User: A lysine near the C-terminus of Electrophorus galectin, a sugar-binding protein, sits on a strand and forms a salt bridge with this minibinder.

Target, possibly one domain of the protein: MVLTVKDMTFKAGQELSISGKVKSGCEKFSINIGHDADNIALHFNPRFCYNGDTNIIVCNSNQGGWGEEVREHGFPFQHDEAFKVTINFNNEQFYIKLPNGTMMSFPNRHGDDAFNHFDVRGDVKVEGIKMK

Starting binder: MKIKAVGVKPEGPFYIWTENDDIKTVEMVMPLTKKQAEKEAKKLEKEGYVEDIDIKQIEDNKVEITIKLKN

Computed backbone of the complex, before any changes:
Amino acid sequence: MVLTVKDMTFKAGQELSISGKVKSGCEKFSINIGHDADNIALHFNPRFCYNGDTNIIVCNSNQGGWGEEVREHGFPFQHDEAFKVTINFNNEQFYIKLPNGTMMSFPNRHGDDAFNHFDVRGDVKVEGIKMK
Amino acid sequence: MKIKAVGVKPEGPFYIWTENDDIKTVEMVMPLTKKQAEKEAKKLEKEGYVEDIDIKQIEDNKVEITIKLKN
């Protein structure tokens, strides 16, 4: 696991920004927001090459099992390139600003207004975190 | 995996767990006075992995804190 942050409450109305760089040969990475490593309200999963997928963003949730995937075909990530992803939410939706400025959304299936765990997984470097 | 206490709140720091030393900055906006934030920042500056902490008052009782890590 590249980075885990605990006990830093992410509340509805705040923005979380993750800045980093995609490593050479990265097949996939994910930014995960929830209550622990296994209770995930937002699994934001850019896939370069994974499980039959090529250059697609897959989002899901996990609460006793994976839910229904939401797929985004815009793919503003490249190997060896810097990225910045900004996430905010309310009790109904997550809103994700991609590196090219495009927005996507994913339902807040947990319906919570606060989360106390987020992590980054896969072959990326995390260089900065901002929460405002 | 490293444990870094990288943040300030009245009850004490919070933790970042990392498998490598790539993280350079952590920024947060906190509902604190500048004086409260400086008090907690002094505790955090004693950690060997902190290079610098900048605290900017942005509103009454709201500060922006920037922590630079040595990694």

How do they meet?

Advisor: Every structure here, like every gain or loss, is a computational estimate rather than a measurement. That lysine, target Lys130, pairs with binder Glu64. The binder's second strand makes backbone hydrogen bonds with target Thr4 and Lys6, while its third strand and the preceding loop follow target Val126 through Met131.

User: What do K9E, I23P and T25D do? Binder Lys9 bonds to the backbone of target Asp7, Ile23 to target Val126, and Thr25 to target Glu127 and Ile129.

Advisor: Predicted affinity decreases sharply, and no reliable pose emerges. Proline lacks an amide hydrogen and aspartate suits strands poorly, so backbone pairing may suffer.

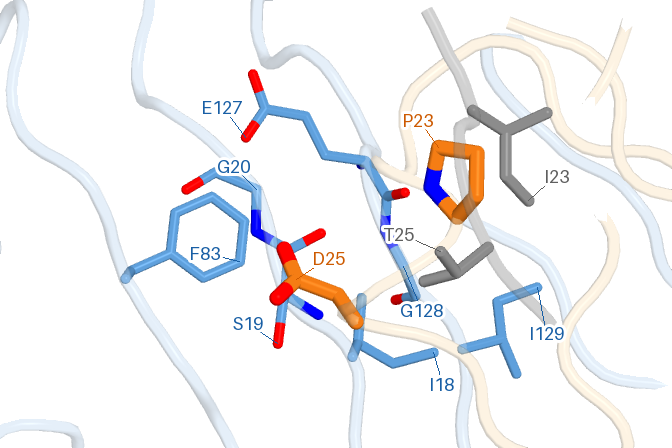
I23P and T25D on the starting pose near target Glu127 and Ile129, with old side chains gray, new ones orange and target residues blue. Dashes in these pictures mark polar contacts in a single prediction; only those that persist from model to model count as bonds in the text.

User: And N20D, I23D, V26S and E27A? Binder Asn20 and Val26 only graze the galectin, while Ile23 and Glu27 rest against target Ile129 and Lys130.

Advisor: The modelled interface deteriorates badly, leaving the binder's placement uncertain. Losing hydrophobic side chains near target Ile129 may contribute.

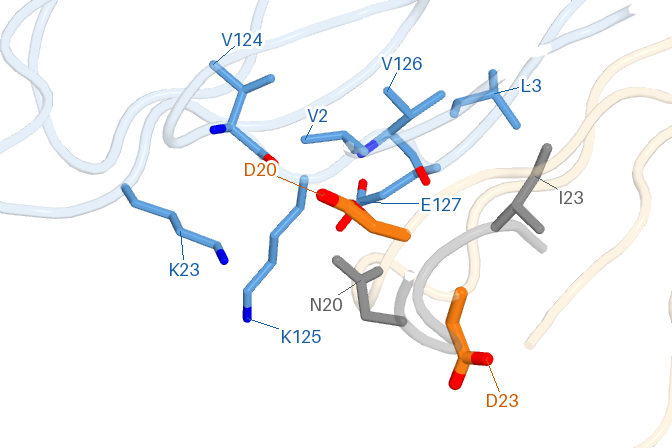
I23D and N20D on the starting pose near target Val2 and Val126.

User: What about F14R, W17N and T25I? Binder Phe14 lies against target Met8, Trp17 against target Thr4, and Thr25 pairs with the C-terminal strand.

Advisor: Predicted affinity decreases. The backbone bonds survive, but Arg14 meets target Asp7 instead of Met8, possibly sacrificing a useful hydrophobic contact.

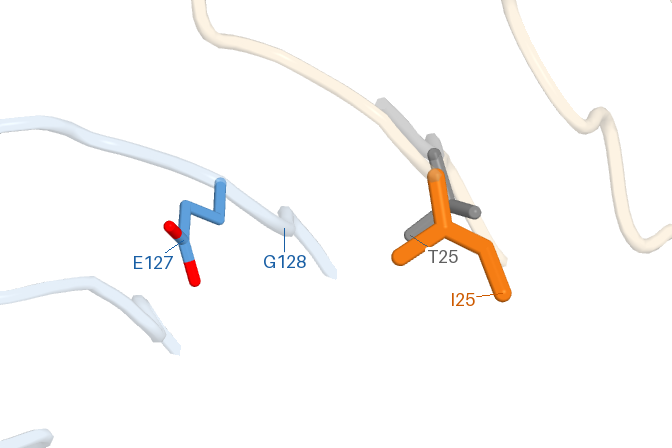
T25I beside target Glu127 and Gly128.

User: Consider F14I, Y15E, I23P and V29I. The original residues contact target Met8, Lys6, Val126 and Met131, respectively.

Advisor: The modelled interface deteriorates. The binder docks differently, its strands trading partners: Glu15 pairs with target Glu127 and Ile129, and Ile29 with target Val2. Backbone bonds alone apparently cannot fix the orientation.

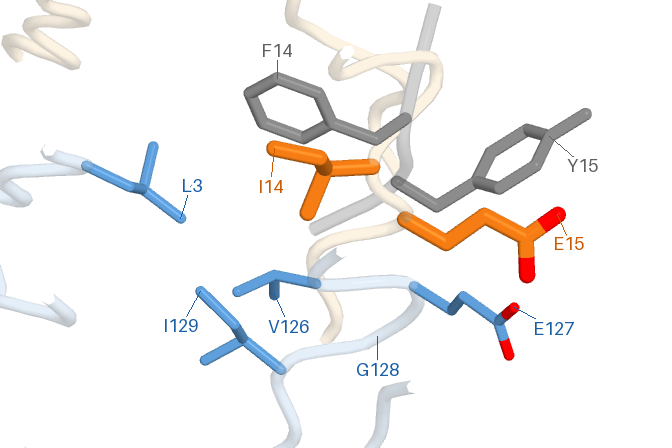
F14I and Y15E near target Leu3, Glu127 and Ile129, with the old binder laid onto the new pose.

User: What follows from W17E, I23L, E27S and M28L? The first three positions touch target Thr4, Ile129 and Lys130, and binder Met28 brushes target Met8.

Advisor: The modelled interface improves, so this mutant replaces the start as the reference, the design that substitutions are made on and compared with. Leu23 nestles against target Glu127 and Gly128, and Leu28 against target Met8. Binder Glu11 gains a salt bridge to target Lys11, and Glu19 packs against target Val2. The leucines may fit better, though no substitution is isolated.

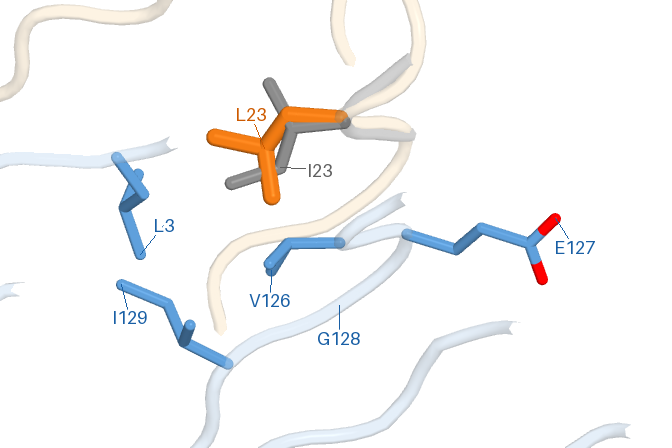
I23L beside target Val126, Glu127 and Gly128.

User: How about F14Q, Y15W and V29E? Binder Phe14 covers target Asp7 and Met8, Tyr15 pairs with target Lys6, and Val29 touches target Lys132.

Advisor: Predicted affinity decreases steeply, with no dependable pose. Polar replacements for Phe14 and Val29 plausibly remove needed packing.

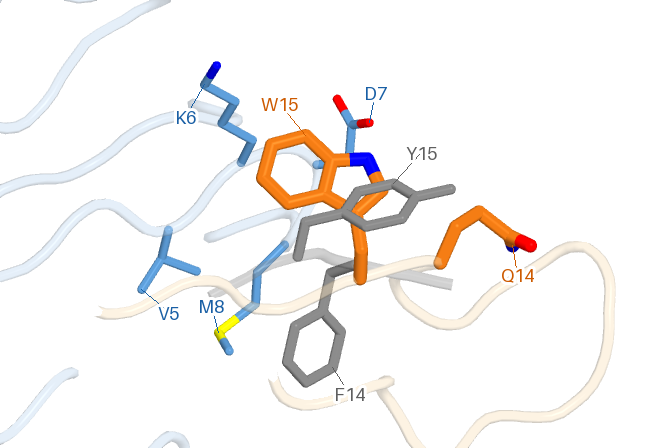
Y15W and F14Q on the reference pose near target Lys6, Asp7 and Met8.

User: And I16Q, T18I and V29L? Binder Ile16 contacts target Val5, Thr18 skims target Val2 and Leu3, and Val29 pairs with target Met131.

Advisor: The modelled interface deteriorates greatly. The pose shifts, Gln16 reaching target Met8 and Ile18 target Val5, while binder Phe14 loses its packing. The second strand seems to slip out of register.

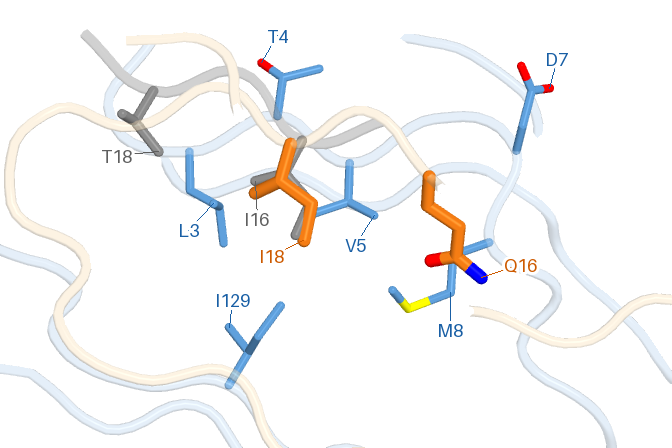
I16Q and T18I near target Val5 and Met8, with the old binder laid onto the new pose.

User: What of E17Q, E19D and L28F, at positions contacting target Thr4, Val2 and Met8?

Advisor: Predicted affinity decreases. Gln17 and Phe28 keep those contacts, but Asp19 loses its backbone bond and packing with target Val2, perhaps loosening that end.

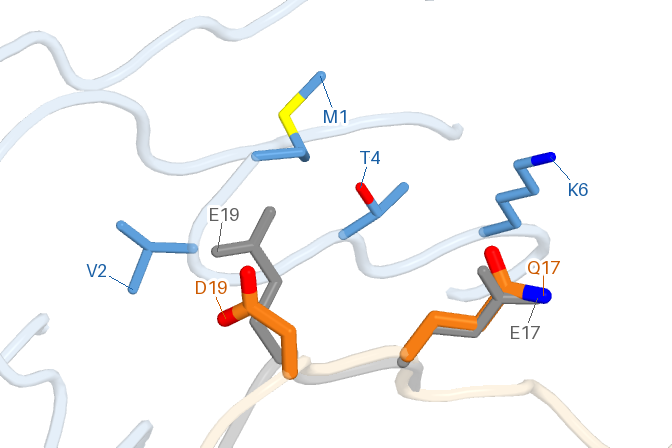
E17Q and E19D near target Val2, Thr4 and Lys6.

User: Take T25I, V29I, K35E and Y49L. Binder Thr25 and Val29 pair with the target's C-terminal strand; Lys35 and Tyr49 make no lasting contact.

Advisor: There is a large decrease in predicted affinity. Both isoleucines keep the pairing, but binder Glu64 loses its bridge to target Lys130. Contacts at the substituted positions do not explain the drop.

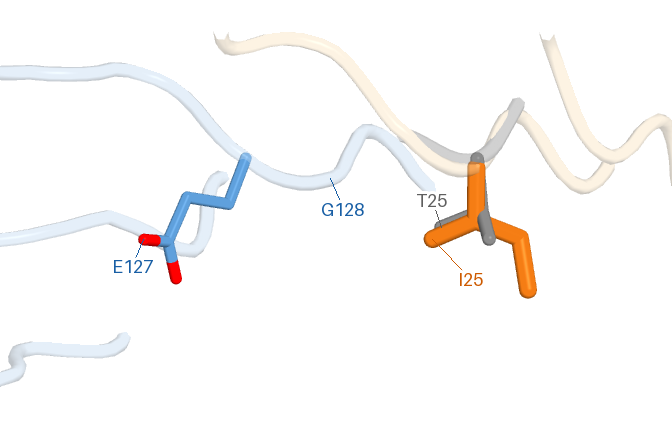
T25I next to target Glu127 and Gly128.

User: What about I16V, V26A and E64L? Binder Ile16 touches target Val5, Val26 grazes target Ile129, and Glu64 bridges to target Lys130.

Advisor: The modelled interface deteriorates severely. Leu64 lies against the lysine but cannot pair with its charge. That loss may matter, as may the smaller side chains at 16 and 26.

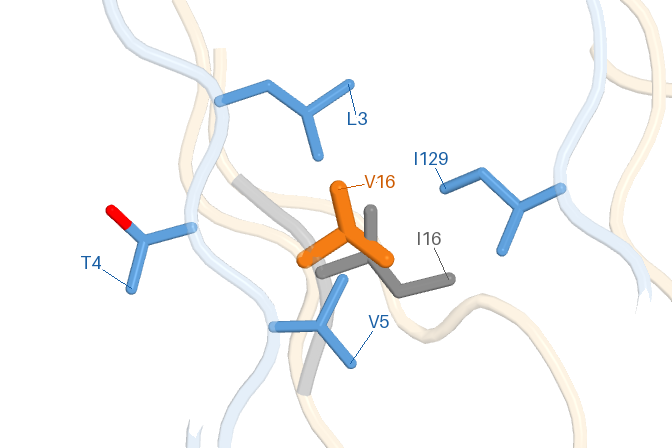
I16V near target Leu3 and Val5.

User: And Y15L, E19L and Y49F? Binder Tyr15 and Glu19 pair with target Lys6 and Val2, while Tyr49 has no steady partner.

Advisor: Predicted affinity increases, making this mutant the reference. Both backbone bonds persist and Leu15 adds packing against target Lys6, although the bridge to target Lys11 disappears. Leucine may suit the lysine's hydrocarbon stem, but the credit cannot be divided.

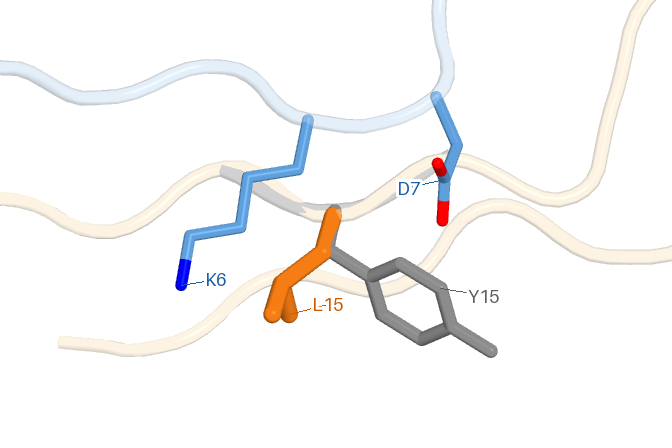
Y15L beside target Lys6 and Asp7.

User: What do T18S, L19E and T25S do? Binder Thr18 brushes target Leu3, Leu19 rests on target Val2, and Thr25 pairs with target Glu127 and Ile129.

Advisor: The modelled interface deteriorates. Glu19 adds contact with target Met1, but binder Val26 loses the packing it has against target Ile129 in the reference. Ser25 keeps its bonds, yet may support the strand less well than branched threonine.

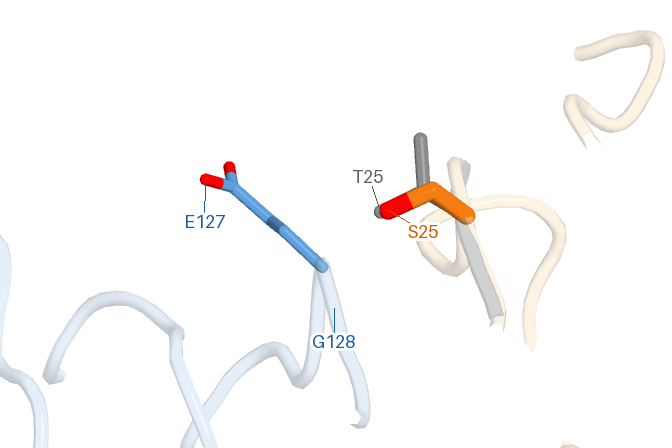
T25S beside target Glu127 and Gly128.

User: Suppose T18S and L19E, at those positions near target Val2, come with G7A and Q57E, where the binder has no steady target contact?

Advisor: The modelled interface improves, and this becomes the reference. Glu19 packs against target Met1 and bonds to its backbone, while binder Ile16 loosens from target Val5. The contrast suggests that T25S hurts, or that Ala7 or Glu57 helps indirectly.

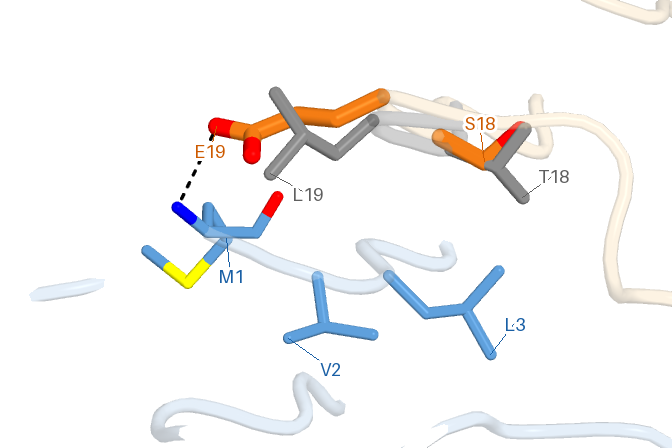
L19E and T18S near target Met1, Val2 and Leu3.

User: How about E17W, E19F, T25S and L28W? Binder Glu17 now forms a salt bridge with target Lys6, Glu19 holds target Met1 and Val2, Thr25 pairs as before, and Leu28 only skims target Met8 and Met131.

Advisor: Predicted affinity decreases greatly. Trp28 packs against target Met8 and Met131, but Trp17 and Phe19 move to target Val5 and Leu3, losing the bridge and their backbone bonds. The aromatics may pull the strand out of register.

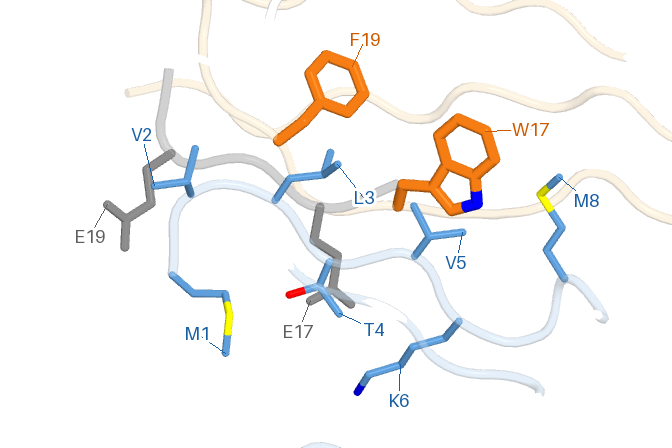
E17W and E19F along target Met1 through Lys6.

User: And I16V, E17K, T25I and V26A? Binder Ile16 touches the galectin lightly, Glu17 bridges to target Lys6, and Thr25 and Val26 contact target Ile129.

Advisor: The modelled interface deteriorates sharply. Val16 and Ala26 touch target Ile129, but Lys17 loses both the bridge and the bond to target Thr4. Repulsion from target Lys6 is a plausible contributor.

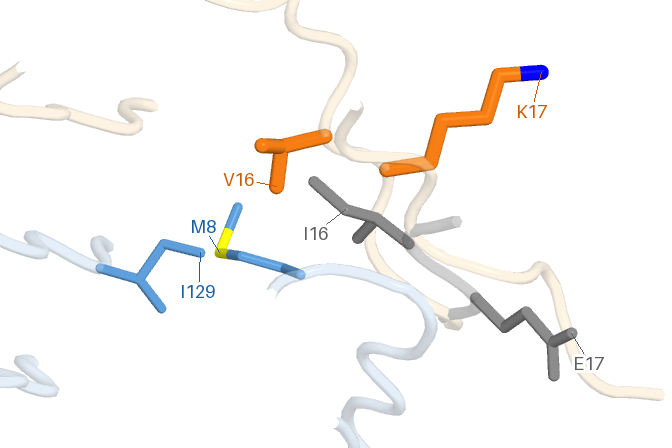
E17K and I16V with target Met8 and Ile129, the old binder laid onto the new pose.

User: What about E17D, E19K, L23E and L28M? Binder Glu17 and Glu19 engage target Lys6 and Met1, Leu23 covers target Val126 through Gly128, and Leu28 grazes target Met8.

Advisor: Predicted affinity decreases steeply, and no credible pose remains. Glu23 would put negative charge beside target Glu127, which may be part of the cause.

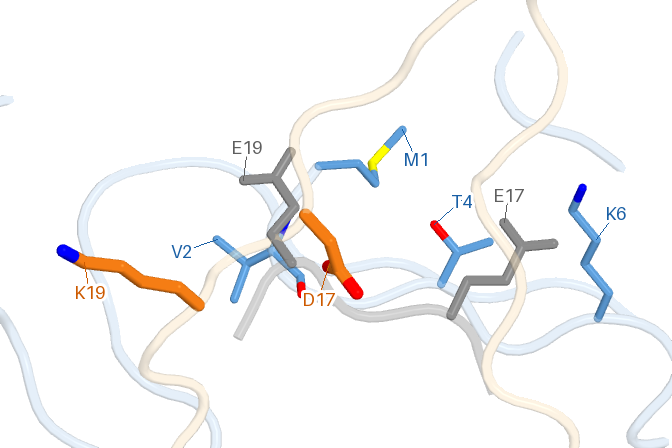
E17D and E19K on the reference pose near target Met1 and Lys6.

User: Which design fares best overall?

Advisor: The best carries G7A, Y15L, W17E, T18S, I23L, E27S, M28L, Y49F and Q57E, with position 19 back at glutamate. Its interface is confidently modelled, and predicted affinity increases greatly over the start.

Final binder: MKIKAVAVKPEGPFLIESENDDLKTVSLVMPLTKKQAEKEAKKLEKEGFVEDIDIKEIEDNKVEITIKLKN

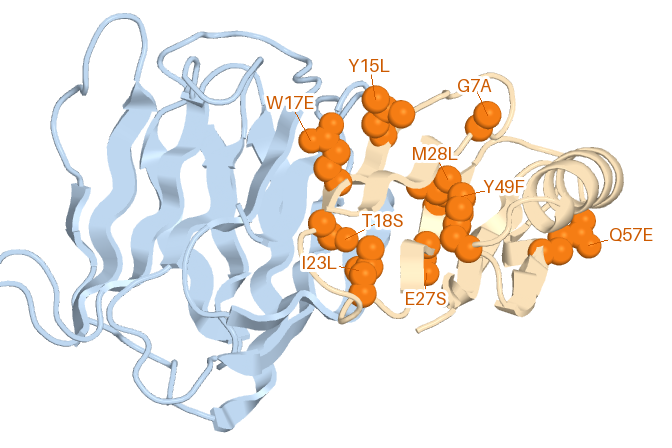
The final complex, with the target pale blue, the binder pale orange and side chains that differ from the start as orange spheres.

User: What does this target want from a binder?

Advisor: The predictions favor backbone pairing with both terminal strands: binder positions 15, 17 and 19 with target Lys6, Thr4 and Val2, and positions 23 to 25, 27 and 29 along target Val126 through Met131.

On the N-terminal side, they favor Phe14 against target Met8, leucine at 15, Glu17 near target Lys6, and glutamate or leucine at 19. On the other, they favor hydrophobic Leu23, Val26 and Val29, threonine at 25, and Glu64 opposite target Lys130, with serine accepted at 27.

They disfavor proline or acids at 23, lysine at 17, aromatics at 17 and 19 together, and replacing Phe14, Ile16, Thr25, Val29 or Glu64. Because every mutant combines substitutions, each of these preferences remains an inference.